# Mutations at the interface of a minibinder and a phosphohistidine phosphatase

The binder covered a surface of a Planctomycetota phosphohistidine phosphatase formed by a helix and neighbouring loops. All structures and effects on binding described here came from computation rather than experiment.

Target sequence, possibly a single domain: MTDEPEQDESRPDRPKRLLLMRHAKSDWGDAGLTDHQRPLNKRGRRDAPAMGQWLVENDCCPTRILCSSAVRTRETFDRLQPQLEAKPDVFYSDLLYGATAETLARVVRREGDNATSLMVIAHNPGISELVSCLAGEYIGMSTAAIAVFESPVDSWDDFKFDKHCVPMKMIQFMRPKELSV

Starting binder, 66 residues: QLFKFKNNREFISFLFELYSKYKGLSLEDIEKKVRAYEKKYGVKIDMKDFLKIFKEFVKEFDKDNR

The predicted pose of the binder on its target:
């Protein structure tokens, strides 16, 4: 009873997860950099791996990450990723840089692939708008915050964002401030 | 005041949309957009209360750039 068909049958019934993360705290100290080039500051470099550890401890690790092309989002991923039990598949997109909630949702549909646990690393205000609309209440995303939603869709192609639509169940929420006193 | 708007998705979306554009808008432009919202959803919004809420919303999100 080691045939692949039994494994295939058990997997299609698992709910998919959507993880929405705002990048960790960034640095403003170098006037020679564009906003796109702005890196993490010391706190952000500490907080990103701490949030990665939280994902492992709470069994919320992503299998695929859609990451904005900005330096601060890439660095958030670079520091979060080594903490995870397995290396997620990563897709970088310029469209996620400064994206609206609608654009974030469009990238989820197009690039979410078959991921059972999909994370987006992006920016305010769009990431807060998407989280708020999916949660059905206002949620302002602080730096490095992660909201975890259970998705009813079988394919990310079917993921829909409508600011009047049915909320998704938020099963976890965390930010660095709440990890420690 | 913030309580009655916190769980209203149309109003939340309106706040985010206005925030994305506000630096290019005069106060008159903002008031016009609020009046259009009132007409679209059949509601009344006290402009003084709205501007206080929006100022707090802007403060919340502008601290990202600091």
């Amino acid at each position: 009873m080691t045939d692949e068909p039994e494994q295939d049958e058990s997997r299609p019934d698992r709910p998919k997860r959507l993880l929405l993360m705002r990048h960790a705290k960034s640095d403003w100290g170098d006037a020679g950099l564009t906003d796109h080039q702005r890196p993490l500051n010391k706190r952000g470099r500490r907080d990103a791996p701490a949030m990665g550890q939280w994902l492992v401890e709470n069994d919320c690790c992503p299998t695929r990450i859609l990451c904005s092309s900005a330096v601060r989002t890439r660095e958030t991923f670079d520091r979060l990723q080594p903490q995870l039990e397995a290396k997620p598949d990563v897709f970088y997109s310029d469209l996620l840089y400064g994206a609206t909630a609608e654009t974030l949702a469009r990238v989820v549909r197009r690039e979410g692939d078959n991921a059972t646990s999909l994370m987006v690393i992006a920016h305010n205000p769009g990431i807060s708008e998407l989280v708020s609309c999916l949660a059905g209440e206002y949620i302002g995303m602080s730096t490095a915050a992660i909201a975890v939603f259970e998705s009813p869709v079988d394919s990310w192609d079917d993921f829909k964002f409508d600011k009047h639509c049915v909320p998704m169940k938020m099963i976890q929420f965390m930010r660095p401030k709440e990890l420690s006193v | 005041q913030l309580f009655k708007f916190k769980n209203n998705r149309e109003f939340i979306s309106f706040l985010f949309e206005l925030y994305s554009k506000y630096k290019g808008l005069s106060l008159e432009d903002i008031e016009k957009k609020v009046r259009a919202y009132e007409k679209k959803y059949g509601v009344k919004i006290d402009m003084k209360d709205f501007l206080k809420i929006f100022k707090e919303f802007v403060k919340e999100f502008d601290k990202d750039n600091r």

Helices 1 and 3 of the binder lay across target Pro125, Ser128, Glu129 and Tyr138, while its C-terminal tail reached target Arg22, Trp28 and Asn124. Each variant was made from, and compared with, the best design so far, termed the reference. All mutations were in the binder.

## 1. p.Arg66Gln

The terminal Arg66 had no steady contact with the target. Relative to the starting design, p.Arg66Gln was predicted to leave complex formation unaffected, and it was not kept. Gln66 rested against target Trp28, apparently to little benefit.

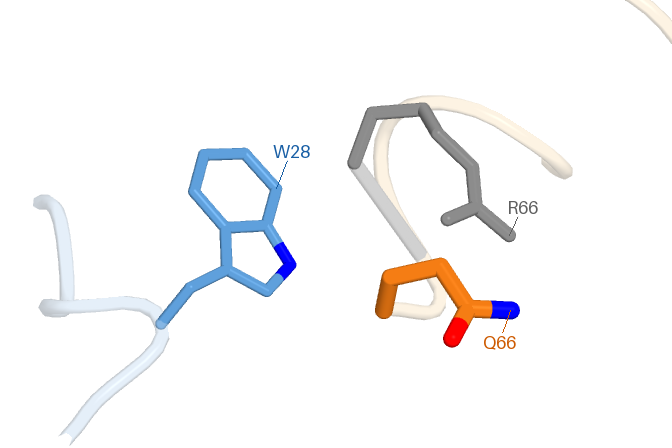
p.Arg66Gln near target Trp28, with the old binder superposed on the new pose (old side chain gray, new orange, target residues blue). Only one of the repeated predictions is pictured each time, with dashes for its possible hydrogen bonds; the text counts only contacts that most of the models share.

## 2. p.Ser20Tyr

Ser20, in helix 1, made no lasting target contact. Given p.Ser20Tyr, the binder was expected to bind better, and this variant became the reference. Tyr20 packed against target Thr100, Pro125 and Glu129 and hydrogen-bonded to Glu129; binder Phe61 also gained contact with Pro125. The ring probably covered surface beyond serine's reach while placing a donor beside the carboxylate.

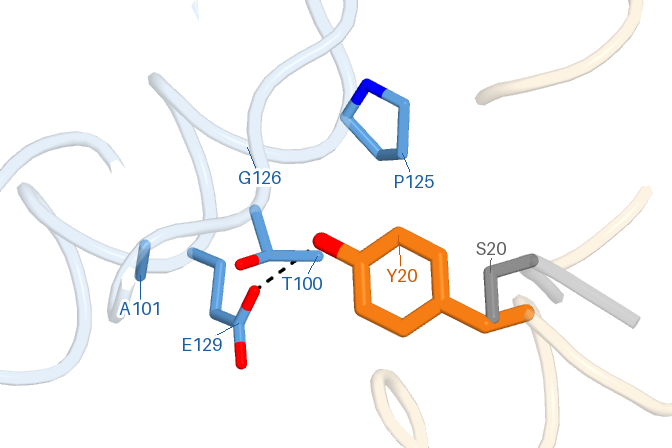
p.Ser20Tyr beside target Thr100, Pro125 and Glu129.

## 3. p.Arg9Tyr

Arg9, in helix 1, lay against target His164 and Cys165 and hydrogen-bonded to the Cys165 backbone. Following p.Arg9Tyr, the modelled complex was less stable, so the reference stood. Tyr9 only packed against Cys165, and the binder's Arg66 backbone lost its bond to target His23. Arginine's long, flexible donor may have suited the target backbone better than a rigid ring.

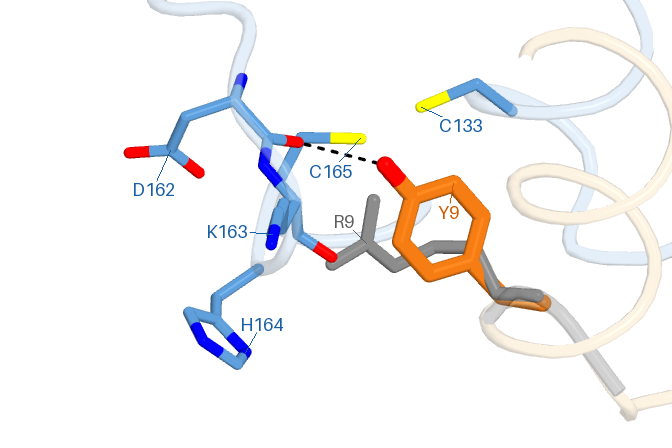
p.Arg9Tyr beside target His164 and Cys165.

## 4. p.Lys6Tyr/p.Tyr20Trp

Lys6, in the N-terminal loop, formed a salt bridge with target Glu137 and a main-chain hydrogen bond with target Tyr138; Tyr20 contacted target Thr100, Pro125 and Glu129. The complex bearing both mutations was predicted to be about as tight as the reference, and neither was kept. Tyr6 had no steady contact, but binder Asn7 bonded to the Tyr138 backbone. Trp20 preserved tyrosine's contacts, including the hydrogen bond, and added target Ala99. Another aromatic donor seemed acceptable here, although opposing effects could have cancelled.

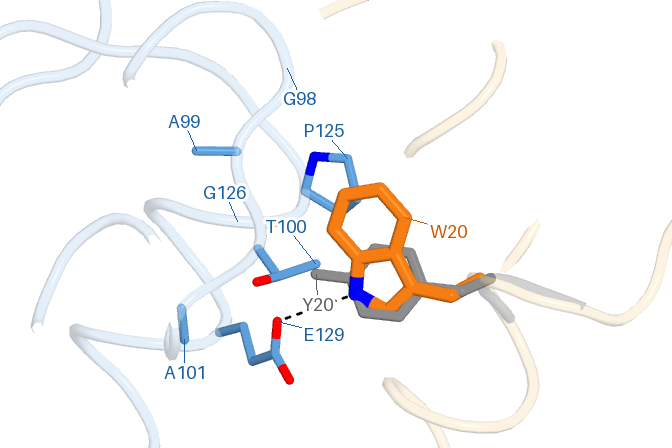
p.Tyr20Trp beside target Ala99, Thr100, Pro125 and Glu129.

## 5. p.Lys6Arg

Lys6 again started out paired with target Glu137 and Tyr138. In the model, p.Lys6Arg neither favored nor disfavored complex formation, and lysine stayed. Arg6 lost the salt bridge but kept the main-chain bond and packed against Tyr138, as did binder Glu60. The salt bridge thus appeared replaceable.

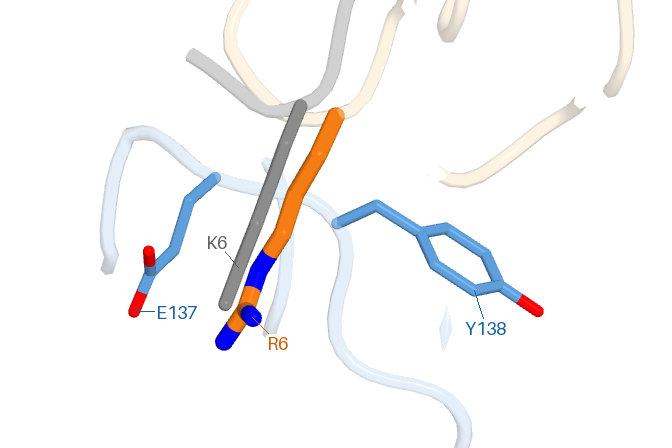
p.Lys6Arg beside target Glu137 and Tyr138.

## 6. p.Phe61Met

Phe61, in helix 3, touched target Asn124, Pro125, Ser128 and Tyr138. With p.Phe61Met, better binding was predicted, and the variant became the reference. Met61 kept these contacts except Asn124. Binder Glu60 now met target Tyr138, Asp64 met target Thr143, and the Lys63 backbone bonded to target Arg22. Flexible methionine may have let the helix end and tail settle more closely.

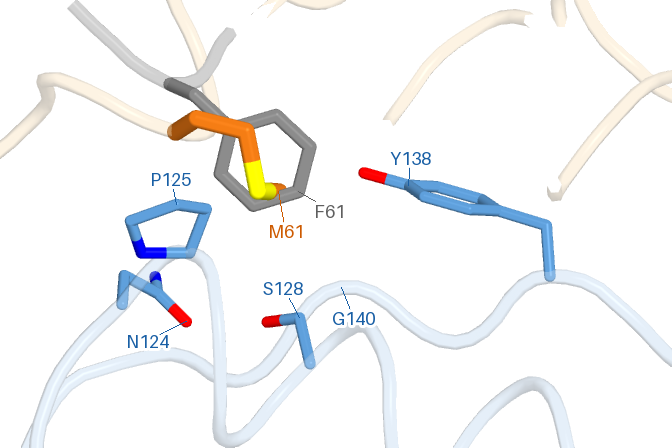
p.Phe61Met among target Asn124, Pro125, Ser128 and Tyr138.

## 7. p.Glu60Tyr/p.Lys63Glu

Glu60, in helix 3, packed against and hydrogen-bonded to target Tyr138; the backbone of tail residue Lys63 bonded to target Arg22. After both mutations, the computed complex was far less stable, and they were discarded. Tyr60 only grazed Tyr138. Glu63 kept its backbone bond, but binder Asn65 lost target Arg38 and the Arg66 backbone lost its bond to Arg22. Both the missing glutamate acceptor and the tail's charge reversal could have contributed.

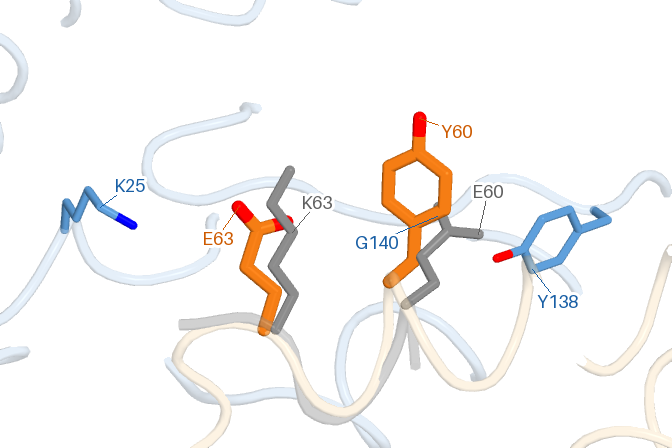
p.Glu60Tyr/p.Lys63Glu with target Lys25, Tyr138 and Gly140.

## 8. p.Ser13Lys

Ser13, in helix 1, lacked a steady partner on the target. The p.Ser13Lys complex was predicted to be no different in strength, and serine stayed. Lys13 lay against target Lys163, where like charges may have offset any gain from packing.

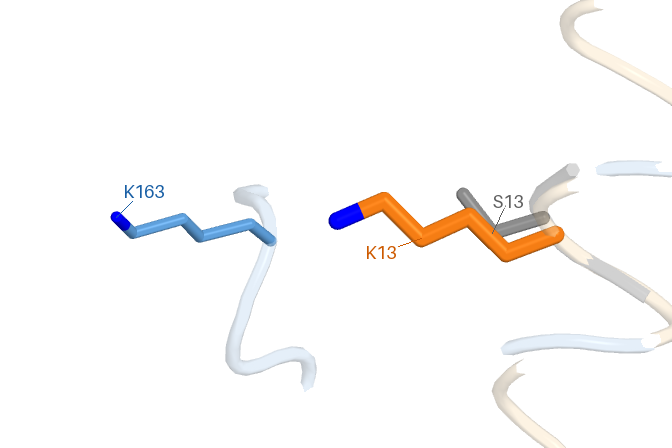
p.Ser13Lys beside target Lys163.

## 9. p.Ile12Val/p.Tyr20Leu

Ile12, in helix 1, touched target Glu137 and Tyr138, while Tyr20 covered target Thr100, Pro125 and Glu129. Together, the mutations were predicted to disfavor complex formation and were dropped. Val12 retained only Tyr138, Leu20 scarcely reached Pro125, and the binder's Arg66 backbone lost its bond to target Arg22. Reduced coverage by either smaller side chain, or leucine's lack of a donor, could explain this.

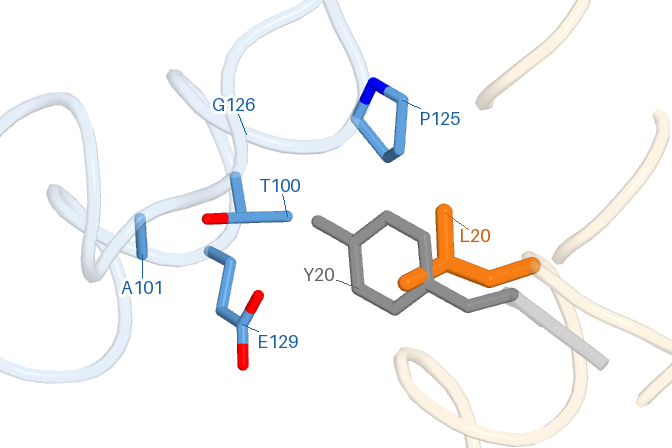
p.Tyr20Leu near target Thr100, Pro125 and Glu129.

## 10. p.Arg9Leu/p.Met61Tyr

Arg9 bonded to the target Cys165 backbone and touched target Pro167; Met61 lay on target Pro125, Ser128 and Tyr138. Given both mutations, the binder was expected to bind worse, and the reference was unchanged. Leu9 touched only target Gly136. Tyr61 added target Asn124 and a hydrogen bond to Tyr138, but binder Glu60 lost Tyr138 and Lys63 lost its bond to target Arg22. Removing arginine and restoring a ring each echoed earlier, less favored designs, so neither could be singled out.

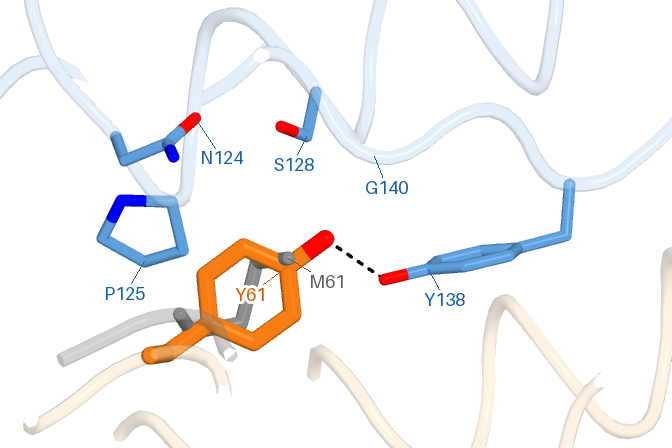
p.Met61Tyr among target Asn124, Pro125, Ser128 and Tyr138.

## 11. p.Phe16Trp/p.Tyr20Lys

Phe16, in helix 1, sat among target Pro125, Ser128, Glu129 and Tyr138, one turn from Tyr20 on target Thr100, Pro125 and Glu129. Following the paired change, predicted stability fell sharply, and the variant was set aside. It could not be placed reliably on the target, leaving its contacts unknown. Crowding by tryptophan and loss of the tyrosine ring were both plausible causes.

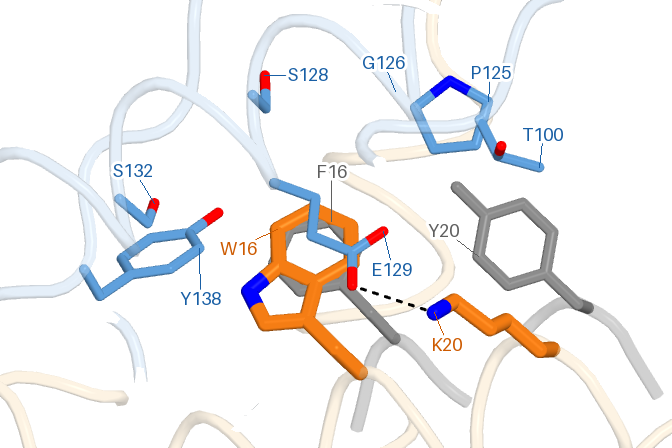
p.Phe16Trp/p.Tyr20Lys with target Pro125, Ser128, Glu129 and Tyr138.

## 12. p.Tyr20Gln/p.Arg66Tyr

Tyr20 held its contacts with target Thr100, Pro125 and Glu129, and Arg66 touched target Asn124, its backbone bonding to target Arg22, His23 and Asn124. The doubly mutated complex was predicted to be much looser and was not pursued. Gln20 only brushed Pro125. Tyr66 shifted onto target Trp28, with backbone bonds to target Ser26 and Arg38, and binder Asn65 stopped packing against Arg38. Two anchors seemed to have been disturbed at once.

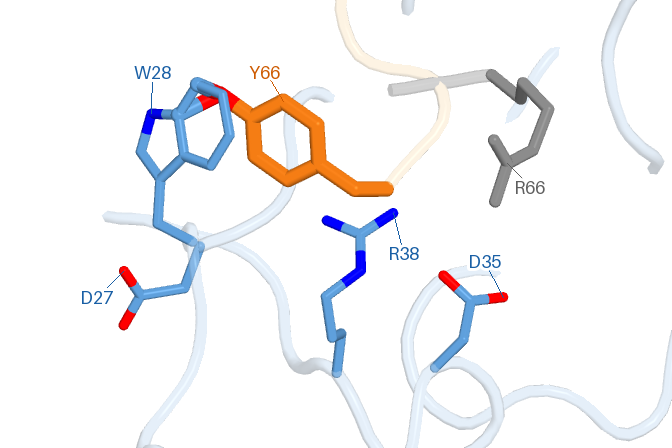
p.Arg66Tyr near target Trp28 and Arg38, with the old binder superposed on the new pose.

## 13. p.Phe57Arg/p.Arg66Gln

Phe57, in helix 3, packed against target Tyr138, and Arg66 engaged target Arg22, His23 and Asn124. The pair strongly disfavored complex formation in the model and was rejected. Arg57 still touched Tyr138, while Gln66 kept only its His23 bond and Asn124 packing. Binder Ile12 moved from Tyr138 to target Ser132 and Gly136, Tyr19 moved from target Pro125 to Tyr138, and Glu60 lost its hydrogen bond. A charge within the hydrophobic cluster was the likelier cause, although p.Arg66Gln had proved neutral alone only in the starting design.

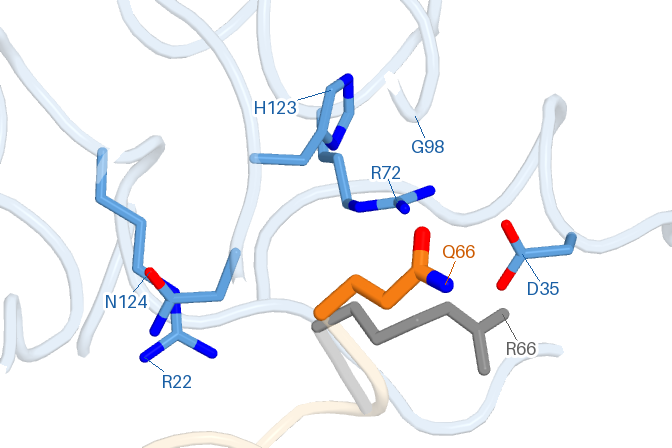
p.Arg66Gln near target Arg22, His123 and Asn124.

## 14. p.Tyr20Asn

Tyr20 spanned target Thr100, Pro125 and Glu129, hydrogen-bonding to the last. With p.Tyr20Asn, weaker binding was expected, and tyrosine stayed. Asn20 hardly met Pro125, and binder Asn65 no longer packed against target Arg38. This single change suggested that polarity was insufficient without an aromatic ring's reach.

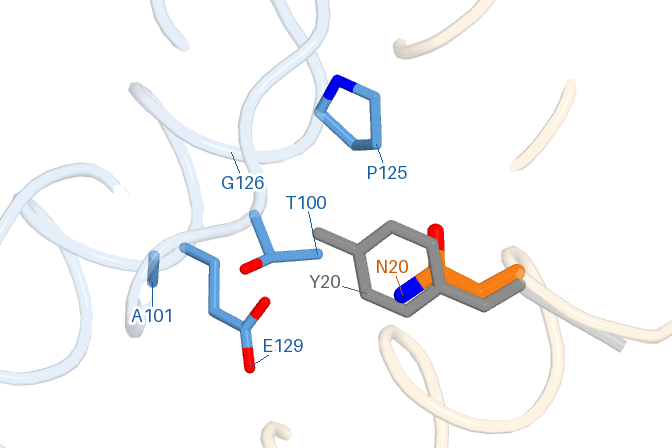
p.Tyr20Asn near target Thr100, Pro125 and Glu129.

## 15. p.Asn65Gly/p.Arg66Gln

In the tail, Asn65 packed against target Arg38 and bonded to it through its backbone; Arg66 engaged target Arg22, His23 and Asn124. Following both mutations, the modelled complex was more stable and became the reference. Both positions kept their backbone bonds, Gly65 gave up the packing, and the binder's Asp64 backbone gained a bond to Arg38. Glycine may have eased the tail's fit, while glutamine removed a positive side chain near target arginines; their contributions were not separated.

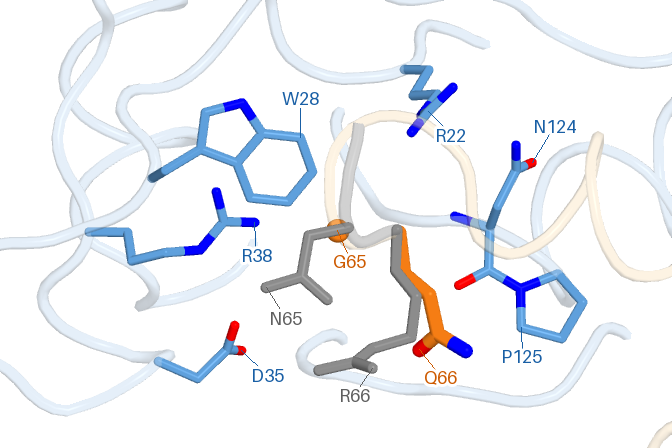
p.Asn65Gly/p.Arg66Gln among target Arg22, Arg38 and Asn124.

## 16. p.Asn8Ser/p.Ser13Lys

Asn8, just before helix 1, had no steady target contact, and Ser13 only grazed target Lys163. The complex carrying both mutations was predicted to be looser, and neither was kept. Ser8 found no partner, whereas Lys13 packed against Lys163 and bonded to its backbone. Binder Ile12 gained target Glu137, but Lys6 lost its bonds to Glu137 and target Tyr138. Since p.Ser13Lys had been neutral in an earlier reference, a loop shift from Ser8 was possible, though the contacts did not establish the cause.

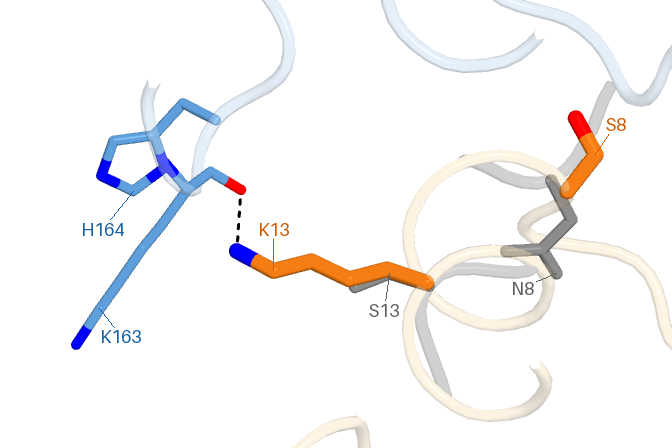
p.Asn8Ser/p.Ser13Lys with target Lys163 and His164.

## 17. p.Glu17Asp

Glu17, in helix 1, formed a salt bridge with target Lys163. p.Glu17Asp was predicted to leave complex formation unaffected, and glutamate stayed. Asp17 lost the bridge and lay near the like charge of target Glu129, and binder Asp64 lost its bond to target Arg38. These contacts did not account for the neutral result.

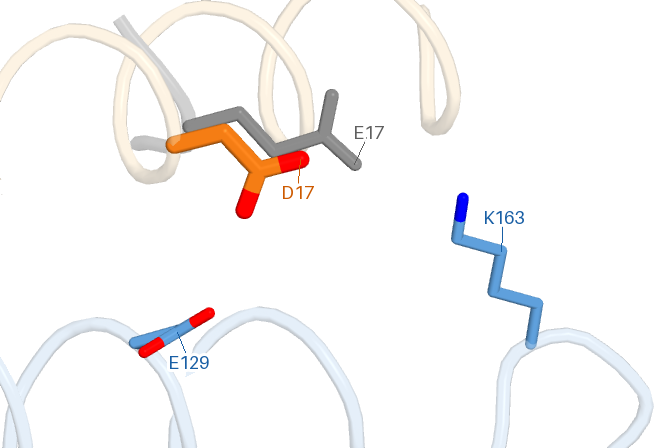
p.Glu17Asp near target Glu129 and Lys163.

## The final design and the target's preferences

The best design, variant 15, carried p.Ser20Tyr/p.Phe61Met/p.Asn65Gly/p.Arg66Gln. It was predicted to bind far better than the starting design, with a confidently modelled interface.

Final binder: QLFKFKNNREFISFLFELYYKYKGLSLEDIEKKVRAYEKKYGVKIDMKDFLKIFKEFVKEMDKDGQ

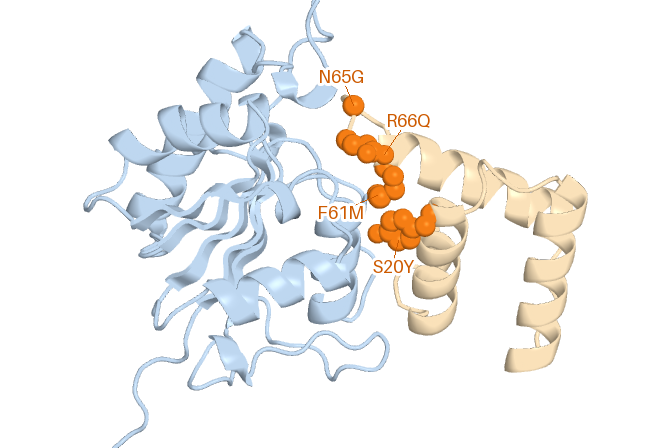
The final complex, with the target pale blue, the binder pale orange and side chains that differ from the start as orange spheres.

The predictions favored hydrophobic cover of target Pro125, Ser128 and Tyr138 by binder Ile12, Phe16, Tyr19, Phe57 and Met61, with methionine preferred to phenylalanine at 61. They favored an aromatic donor at binder position 20, facing target Thr100 and Glu129, and Arg9 reaching the target Cys165 backbone. Designs retaining Glu60 against target Tyr138 also fared well. The tail did best ending in Gly65 and Gln66, offering backbone hydrogen bonds to target Arg22, His23, Arg38 and Asn124.

The predictions argued against non-aromatic residues at binder position 20 and against losing Arg9. On evidence from paired mutations only, they also discouraged extra bulk at 16, charge at 57, tyrosine at 61 or 66, and p.Glu60Tyr/p.Lys63Glu. The salt bridges from binder Lys6 and Glu17 appeared to matter little.